Designing a minibinder against arylformamidase

The binder covers a largely helical surface of arylformamidase from Actinomycetes, where exposed aromatic and aliphatic side chains lie among glutamates and arginines. All structures and binding outcomes here are computed predictions, and none comes from an assay.

Target sequence: MNRATTQRTWENDRVLLDQAYSPGLYVPDLAYHLDEYAARSALARRTLRWEEISYGPSYAEALHFFPAVAGSTSAARSSAVHASRAPYSAHRGAPLMIFIHGGYWRDPSRWESSFAAADFVRAGAAFAALGYGPAPEFRLDDIVAQVRRGVLWLYRHATELGVDPGQIFLAGASAGAQLAAMCLVDHWLPITLRVRDVIRGACLVSGVYELETLRHSYLGEAFGLSAAEAARNSPLRHVFRAANRAPRAHQPGAGLPPLVLASGERETAAFAAQHGWYEAALRQAGAHVTSLVAAARHHFDLPLGLGDPATPLGRATLAQLRVGPGPELRSGPELRSGPELGPGPNQRSAGVMRRR

Starting binder, 78 residues: DDDDDDDDDEKEDEFYDELVKFFHKQLFKFLEALAKNNEDFLVTYRDFYKNAESDRKEISKLYNKYLDDLDDDDDDDD

Predicted starting complex, target first:
Amino acid sequence: MNRATTQRTWENDRVLLDQAYSPGLYVPDLAYHLDEYAARSALARRTLRWEEISYGPSYAEALHFFPAVAGSTSAARSSAVHASRAPYSAHRGAPLMIFIHGGYWRDPSRWESSFAAADFVRAGAAFAALGYGPAPEFRLDDIVAQVRRGVLWLYRHATELGVDPGQIFLAGASAGAQLAAMCLVDHWLPITLRVRDVIRGACLVSGVYELETLRHSYLGEAFGLSAAEAARNSPLRHVFRAANRAPRAHQPGAGLPPLVLASGERETAAFAAQHGWYEAALRQAGAHVTSLVAAARHHFDLPLGLGDPATPLGRATLAQLRVGPGPELRSGPELRSGPELGPGPNQRSAGVMRRR
Amino acid sequence: DDDDDDDDDEKEDEFYDELVKFFHKQLFKFLEALAKNNEDFLVTYRDFYKNAESDRKEISKLYNKYLDDLDDDDDDDD
């Protein structure tokens, strides 16, 4: 029995966990960043084609879909060479990026979750901001089931939406990364489908993947989160269980699609730990993982770069979709992502410089 | 009925319990150091990640023990 574990209970450590799971208290001008999510999402709705789609039976099971922009139909109007010269992607449909918002499963909503839509549409992809029912009105089990229904719905209707069903990608931020990860694990799909048939790749940003430490924070109390519900909804706990449904136990994660795990350089300890834990588990299980720590980004400004080719996160997601600046993009780990995560200058000293 | 593999489920649960114990220990070691030094909880990933290779080795050790326990269980079944 570990004496340190016996002497420290979760209740004694509650204050530290509350702080570590409250990243909004430690960023300058949190309201500015939250307003950017909403403003960019509203701008996308004013400037792009979009529709709201109901994907399930509850009122909260809705998504905002932004179709890819088809090439000019002037080739179709001239018709003489359209079929022979159409981009090959036009015959199969466009890639789709599905984004799943965080906010500890409570807020915001699909309405503030299309801030990256313009970037993906500009890159030739479709985009979906997936909504779900908020906690605590819906339990975490229910929310995971809703998100899974939304992903499967988009897969099944992909052709009607101009989407290639073989080119669907997930992204999620914070609690939404946990929801995206739950779509990658546990056998929830119809028996004829594997995760790789439905999800070609995923990008998980500043997420939580093992919920036991979170359960012992004020959030676990607020949601009435039991140990069993936390365990079932910890994607980290499912990484090794996939072996019962996939090729054998030596590499249970080999059935997972390629993953990008991203965090800001300036995350609180809990989110930094979650990234490291999940990366380690995925790599032990044999999954293909690209780990990215974005310089000078924090929990709330990192996701704003999703799909933006000027940011490392945006380049990583665009490379997954193969809609980046050109064929010279490499999909594997960037030269900076793996080795640069080791020891380096003391960031607290650098961070104290307080640029503004 | 789906509990016919209770021994395998128990071993899997034990593996994850040990993994969570390890995670708890590592997180609180770091949080206590930050609190003692009155440091901002906005922590660079680089500082936390200094132990990433050690963490991977411990996870690998726990996982290999779990795999060994499964093989013993499979050897008991004809």

The binder's first helix runs from target Phe240 and Arg241, past Trp277, to Leu16 and Ala20. A loop crosses target Tyr26 and Arg266, and the second helix returns along target Ala272, Ala280 and Gln284. Each round modifies the best design so far and is compared with it. Only improvements carry forward.

Round 1 changes Leu31 to Trp, Tyr45 to Arg, Asp47 to Trp and Phe48 to Leu, and predicted affinity falls. In the first helix, Trp31 trades target Ala20 for Gln19, while binder Phe41 loses target Leu16, Gln19 and Ala20, suggesting that the bulky indole crowds its neighbor. In the second helix, Arg45 moves from target Val293 to Glu265, Leu48 keeps target Ala272, and Trp47 makes no lasting contact.

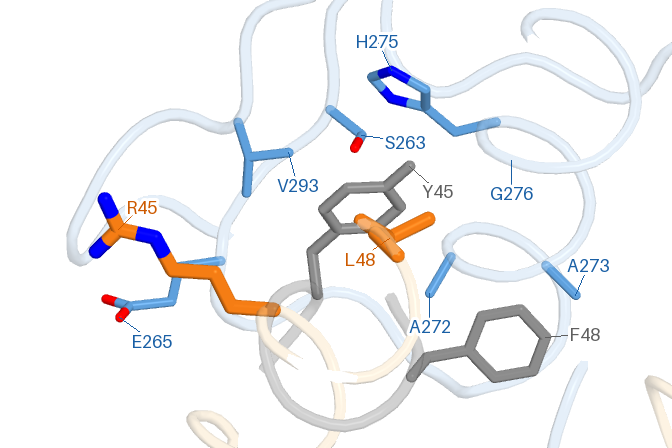
Tyr45 to Arg and Phe48 to Leu near target Glu265, Ala272 and Val293, with old side chains gray, new ones orange and target residues blue. Here and below, any dashes link polar atoms that lie close in one sampled model; the text counts only contacts that most of the models share.

Round 2 tries Tyr16 to Lys, Val20 to Gly, Glu39 to Ile and Thr44 to Gly, and is predicted to impair binding. In the first helix, Tyr16 lies against target Arg237, Phe240 and Arg241 and hydrogen-bonds to the backbone there. Lysine bonds to target His238 instead, loses Phe240 and brings a positive charge near Arg241. Gly20 gives up valine's packing against target Glu210 and Glu212. Either change could be costly.

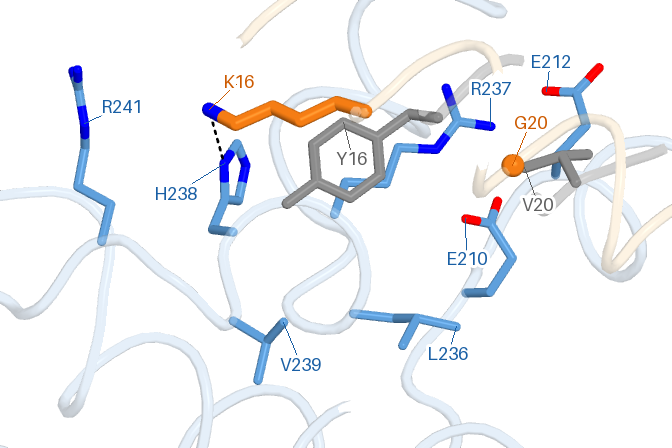
Tyr16 to Lys and Val20 to Gly beside target Glu210, Glu212, Arg237 and Arg241.

With Tyr16 to Asn, Leu27 to Ala, Leu42 to Ile and Leu67 to Arg, the round 3 design is predicted to bind far more weakly. Asn16 only grazes target Arg237, and Ala27 loses leucine's contacts with target Thr213 and Trp277. The binder shifts, plausibly because two large anchors on its first helix shrink together.

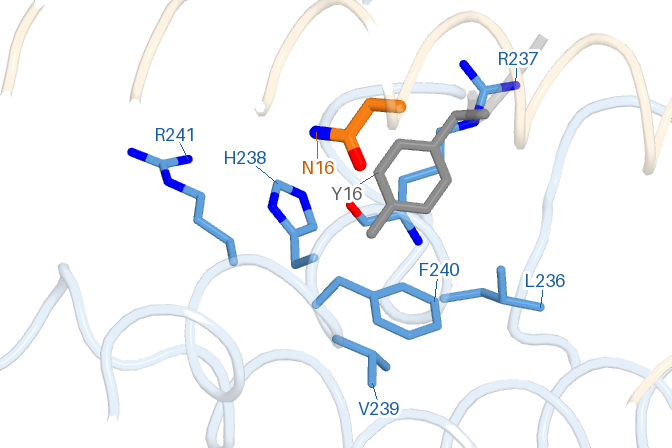
Tyr16 to Asn with target Arg237, Phe240 and Arg241.

Round 4 makes Tyr45 to Phe and Arg46 to Lys, leaving predicted affinity about the same. Phe45 keeps target Val293 and adds Ser263, Glu265, Ala272 and His275, while position 46 stays unengaged. Losses elsewhere, including the salt bridge from binder Arg56 to target Glu279, may offset the wider packing.

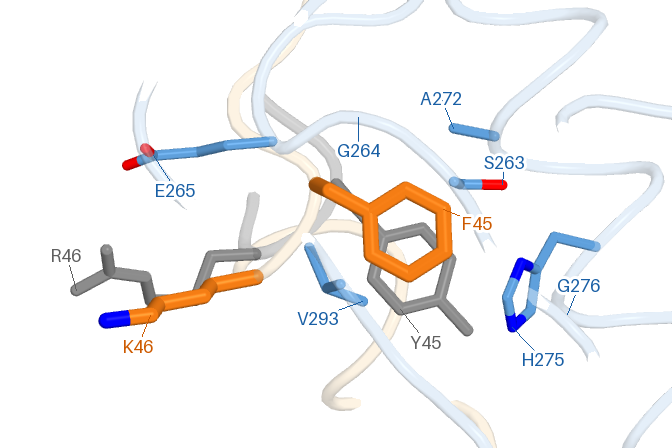
Tyr45 to Phe and Arg46 to Lys near target Glu265, His275 and Val293.

In round 5, Leu31 to Ile and Phe41 to Pro give a design roughly equal by the score. Ile31 covers target Leu16 and Ala20 as leucine does. In the loop, Pro41 retains only target Tyr26, but binder Asp40 gains a salt bridge to target Arg266, which may compensate.

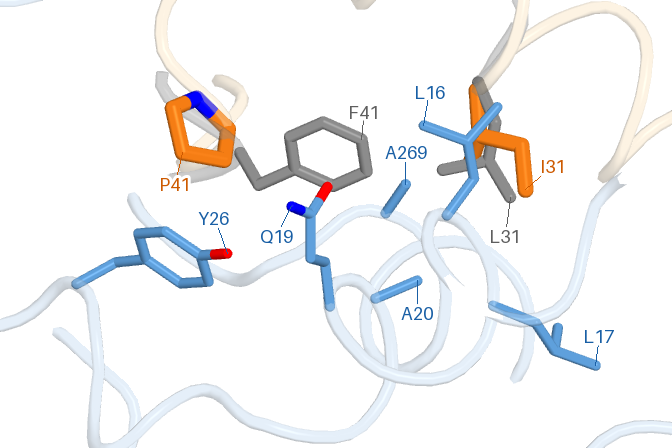
Phe41 to Pro and Leu31 to Ile beside target Leu16, Ala20 and Tyr26.

Round 6 pairs Tyr45 to Phe with Tyr49 to Glu, and predicted binding hardly changes. Phe45 again adds target Ala272 and His275, and binder Arg56 again loses its salt bridge. Neither side chain at position 49 holds a steady contact here.

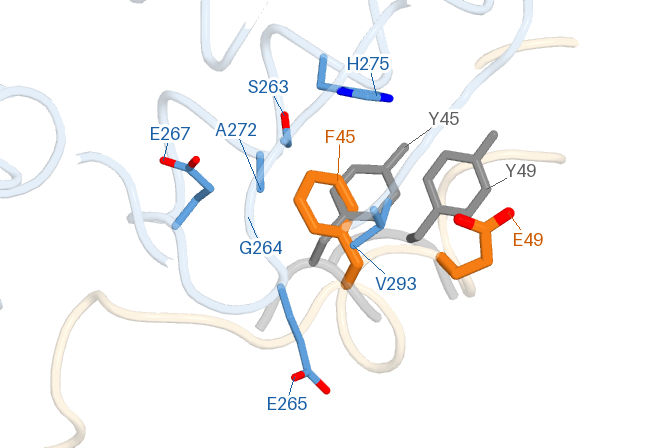
Tyr45 to Phe and Tyr49 to Glu with target Ala272, His275 and Val293.

Round 7, Tyr16 to Arg with Phe48 to Tyr, is predicted to destabilize the complex. Arg16 loses the ring's packing and sits near the like charge of target Arg241, whose salt bridge to binder Glu12 disappears. Tyr48 gains target Ala273 and a hydrogen bond to Trp277, so the arginine seems the likelier cause.

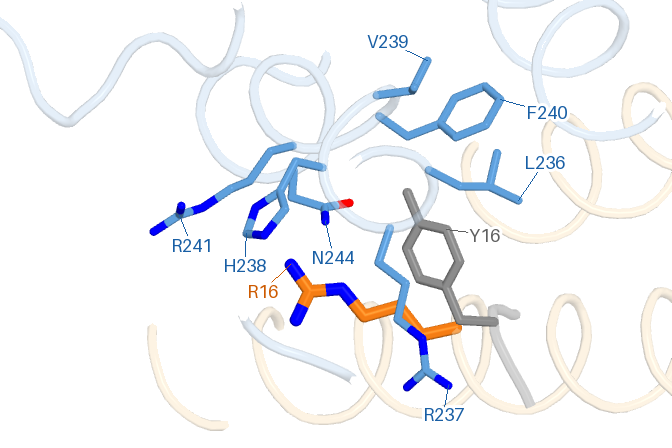
Tyr16 to Arg near target Arg237, Phe240 and Arg241.

Round 8 introduces Val20 to Pro and Ala35 to Ile, and predicted affinity falls sharply. The binder cannot be placed reliably, so contacts offer no explanation. Proline lacks the backbone NH needed for helical hydrogen bonding and may distort the first helix.

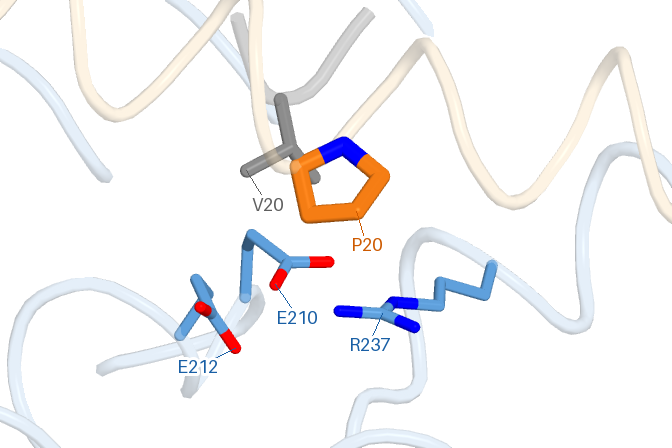
Val20 to Pro with target Glu210, Glu212 and Arg237.

Round 9 combines Leu27 to Tyr, Tyr45 to Asn and Ser60 to Leu, and is inferior by the score. Tyr27 reaches more of the target, adding Leu17, Ala269, Ala270 and Ala273, but its size and hydroxyl may suit this mostly nonpolar site poorly. Asn45 stays on target Val293 without a ring to bury, and Leu60 cannot make serine's hydrogen bond to target Gln284. Broader contact need not mean better fit.

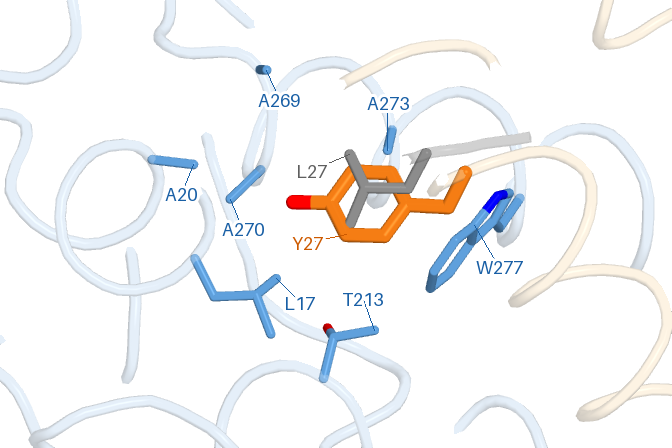
Leu27 to Tyr among target Leu17, Thr213, Ala270 and Trp277.

Round 10 combines Phe28 to Leu, Glu32 to Lys, Leu42 to Ser and Asp74 to Glu, and is predicted to improve binding. Leu28 stays on target Asp13 and exchanges Leu16 for Leu17. One helical turn along, Lys32 forms a salt bridge with target Asp13, which glutamate would tend to repel. Ser42 only brushes target Tyr26 and Arg266, where leucine packs, and Glu74 has no stable partner. The charge reversal is an appealing explanation, though it is not tested alone. All four substitutions carry forward.

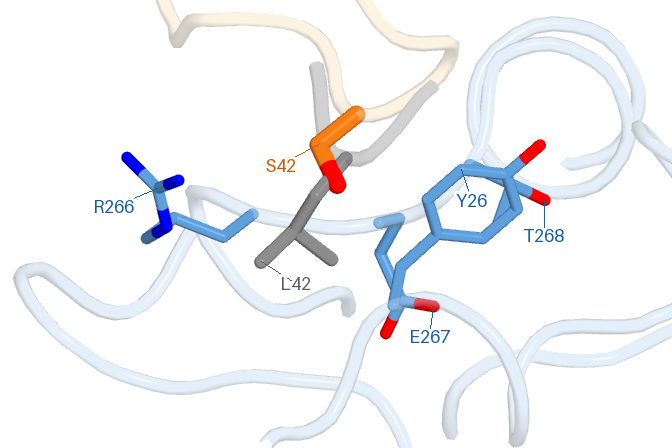
Leu42 to Ser beside target Tyr26, Arg266, Glu267 and Thr268.

In round 11, Phe41 to Arg and Asn64 to Leu are predicted to impair binding. Arg41 keeps target Tyr26 but loses Leu16, Gln19 and a backbone hydrogen bond to Ala269, while position 64 has little contact to lose. Proline is tolerated at 41 in round 5, so lost packing may be only part of the reason.

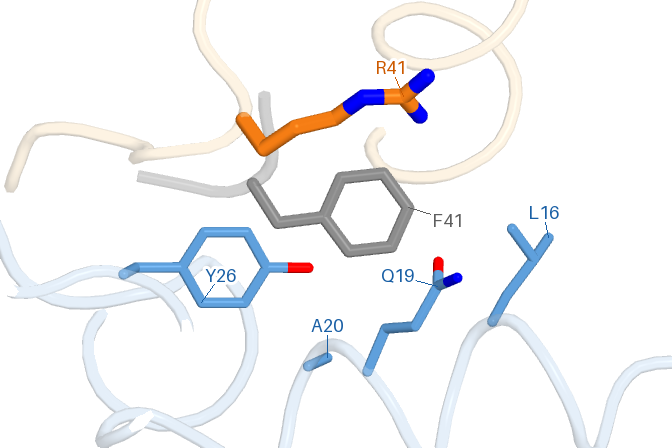
Phe41 to Arg near target Leu16, Gln19 and Tyr26.

Round 12 makes Asp40 to Leu, Phe41 to Ile, Ile59 to Asn and Glu74 to Met, and predicted affinity falls. Leu40 leaves target Tyr26, and Ile41 loses target Leu16 and the bond to Ala269. In the second helix, polar Asn59 gives up isoleucine's packing against target Ala280 and Gln284. A new contact from Met74 to target Pro247 apparently does not compensate.

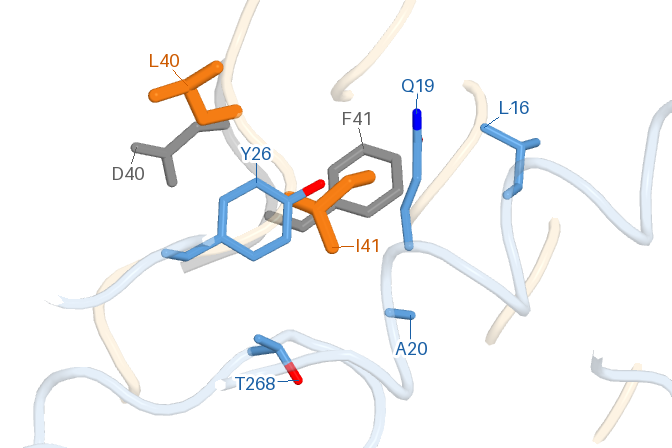
Phe41 to Ile and Asp40 to Leu with target Leu16, Gln19 and Tyr26.

After Asp40 to Met and Ser42 to Lys in round 13, predicted affinity is essentially level. Met40 moves from target Tyr26 to Leu16 and Gln19, and Lys42 finds no partner. The loop loses backbone hydrogen bonds to target Glu267 and Ala269, perhaps cancelling any gain.

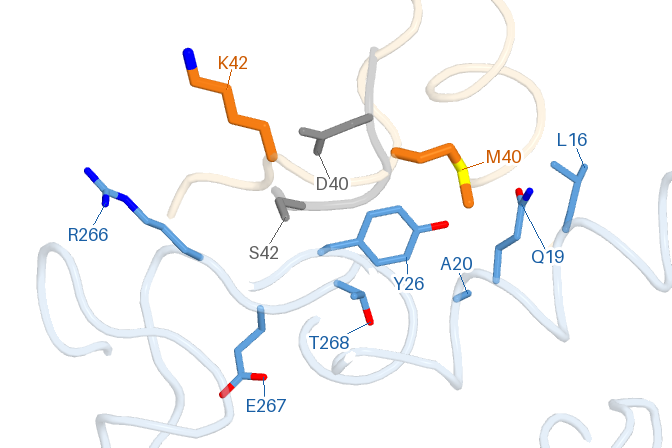
Asp40 to Met and Ser42 to Lys near target Leu16, Tyr26 and Arg266.

Round 14 changes Tyr16 to Glu and Phe23 to Ala, and the design is predicted to bind more weakly. Glu16 forms a salt bridge with target Arg241, but binder Glu12 loses its own, and the tyrosine's contact with target Phe240 is gone. Ala23 keeps target Trp277 but no longer reaches Leu236. Exchanging salt bridges probably cannot repay the removal of two rings.

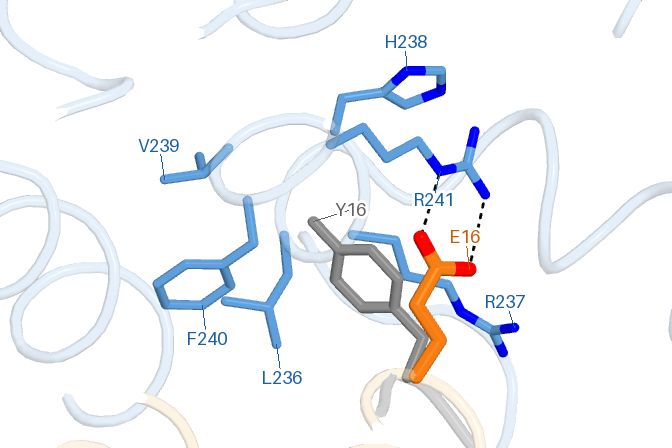
Tyr16 to Glu beside target Arg237, Phe240 and Arg241.

Round 15 changes His24 to Met and Tyr45 to Phe, and predicted affinity rises. In the first helix, flexible, nonpolar Met24 keeps target Thr213 and His216 and extends to Leu17. Phe45 stays on target Val293 and adds a backbone hydrogen bond to Glu265. Since rounds 4 and 6 include Phe45 without a gain, methionine or the pairing may be responsible. Both substitutions are kept.

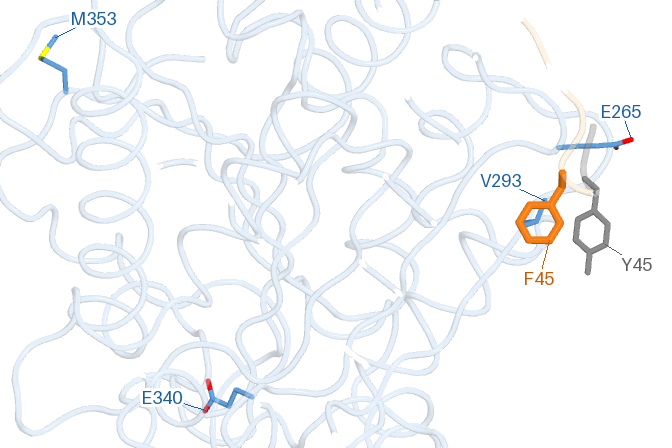
Tyr45 to Phe with target Glu265 and Val293.

Round 16 brings Tyr16 to Phe, Val43 to Asn and Phe48 to Tyr, together predicted to stabilize the complex. Phe16 gives up the hydroxyl's hydrogen bonds yet rests against target Arg237, Phe240 and Arg241, suggesting that the ring is what matters. Asn43 moves from target Ala269 to Arg266, and the backbone bond to target Glu267 passes to binder Thr44. Tyr48 covers target Ala269, Ala272 and Ala273. All three carry forward, their separate shares unknown.

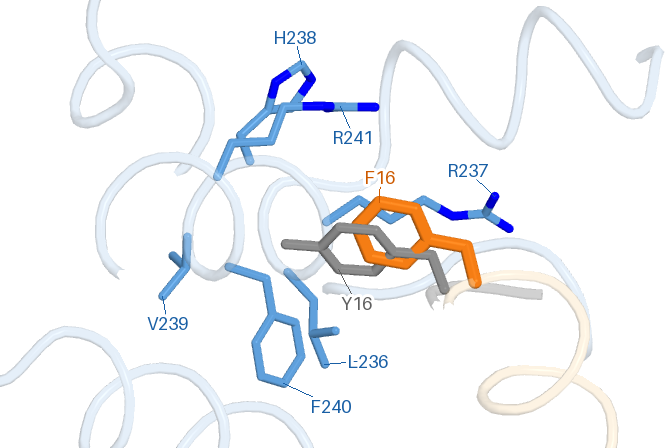
Tyr16 to Phe near target Arg237, Phe240 and Arg241.

Round 17, Leu28 to Met with Tyr63 to Leu, is inferior by the score. Met28 touches the same target residues as leucine. In the second helix, Leu63 keeps target Phe240 and Gln284 and adds Ala281, but binder Phe15 and Leu19 both lose target Phe240. The tyrosine may help organize the cluster around that ring.

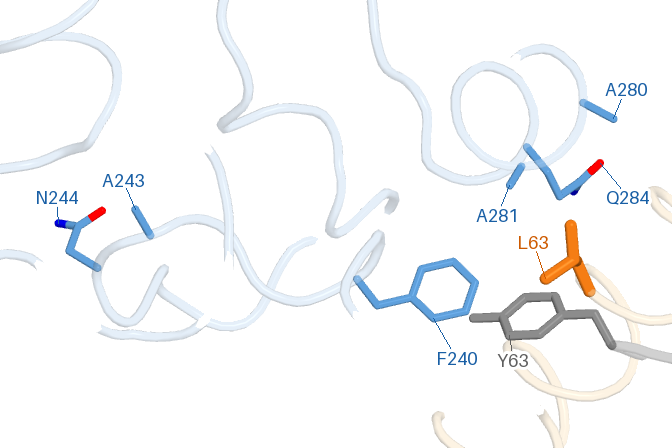
Tyr63 to Leu beside target Phe240, Ala281 and Gln284.

The best design overall comes from round 16. It is predicted to bind far more tightly than the start, with a confidently modelled interface, and its new residues are Phe16, Met24, Leu28, Lys32, Ser42, Asn43, Phe45, Tyr48 and Glu74.

Final sequence: DDDDDDDDDEKEDEFFDELVKFFMKQLLKFLKALAKNNEDFSNTFRDYYKNAESDRKEISKLYNKYLDDLDDDEDDDD

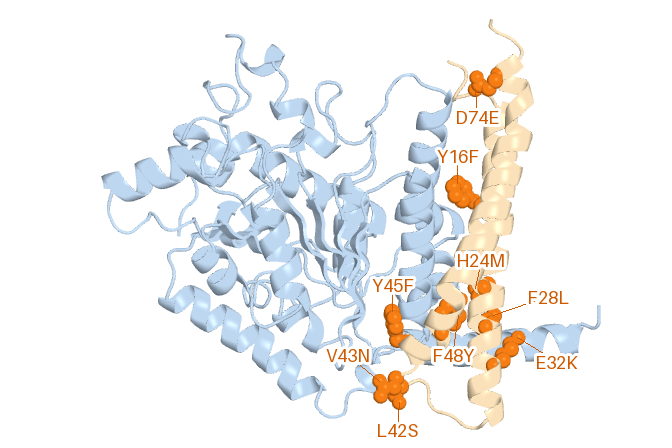
The final complex, with the target pale blue, the binder pale orange and side chains that differ from the start as orange spheres.

The predictions favor a first helix with a continuous nonpolar face: an aromatic ring at 16 against target Phe240 and the neighboring arginines, valine at 20, Phe23 and Leu27 on target Trp277, and medium-sized hydrophobic side chains at 24, 28 and 31 over target Leu16, Leu17 and Ala20. Complementary charges flank this face, with binder Glu12 meeting target Arg241 and binder Lys32 meeting target Asp13.

In the loop, the predictions favor keeping Phe41, though proline is tolerated in one combination, and they accept small polar residues at 42 and 43. In the second helix they favor rings at 45 and 48 around target Ala272, Ile59 and Tyr63 on target Phe240, and a hydrogen bond from Ser60 to target Gln284. Because substitutions come in groups, the warnings are inferences too: avoid charged or small polar residues at 16, glycine or proline at 20, alanine at 23 or 27, and bulky rings at 27 or 31.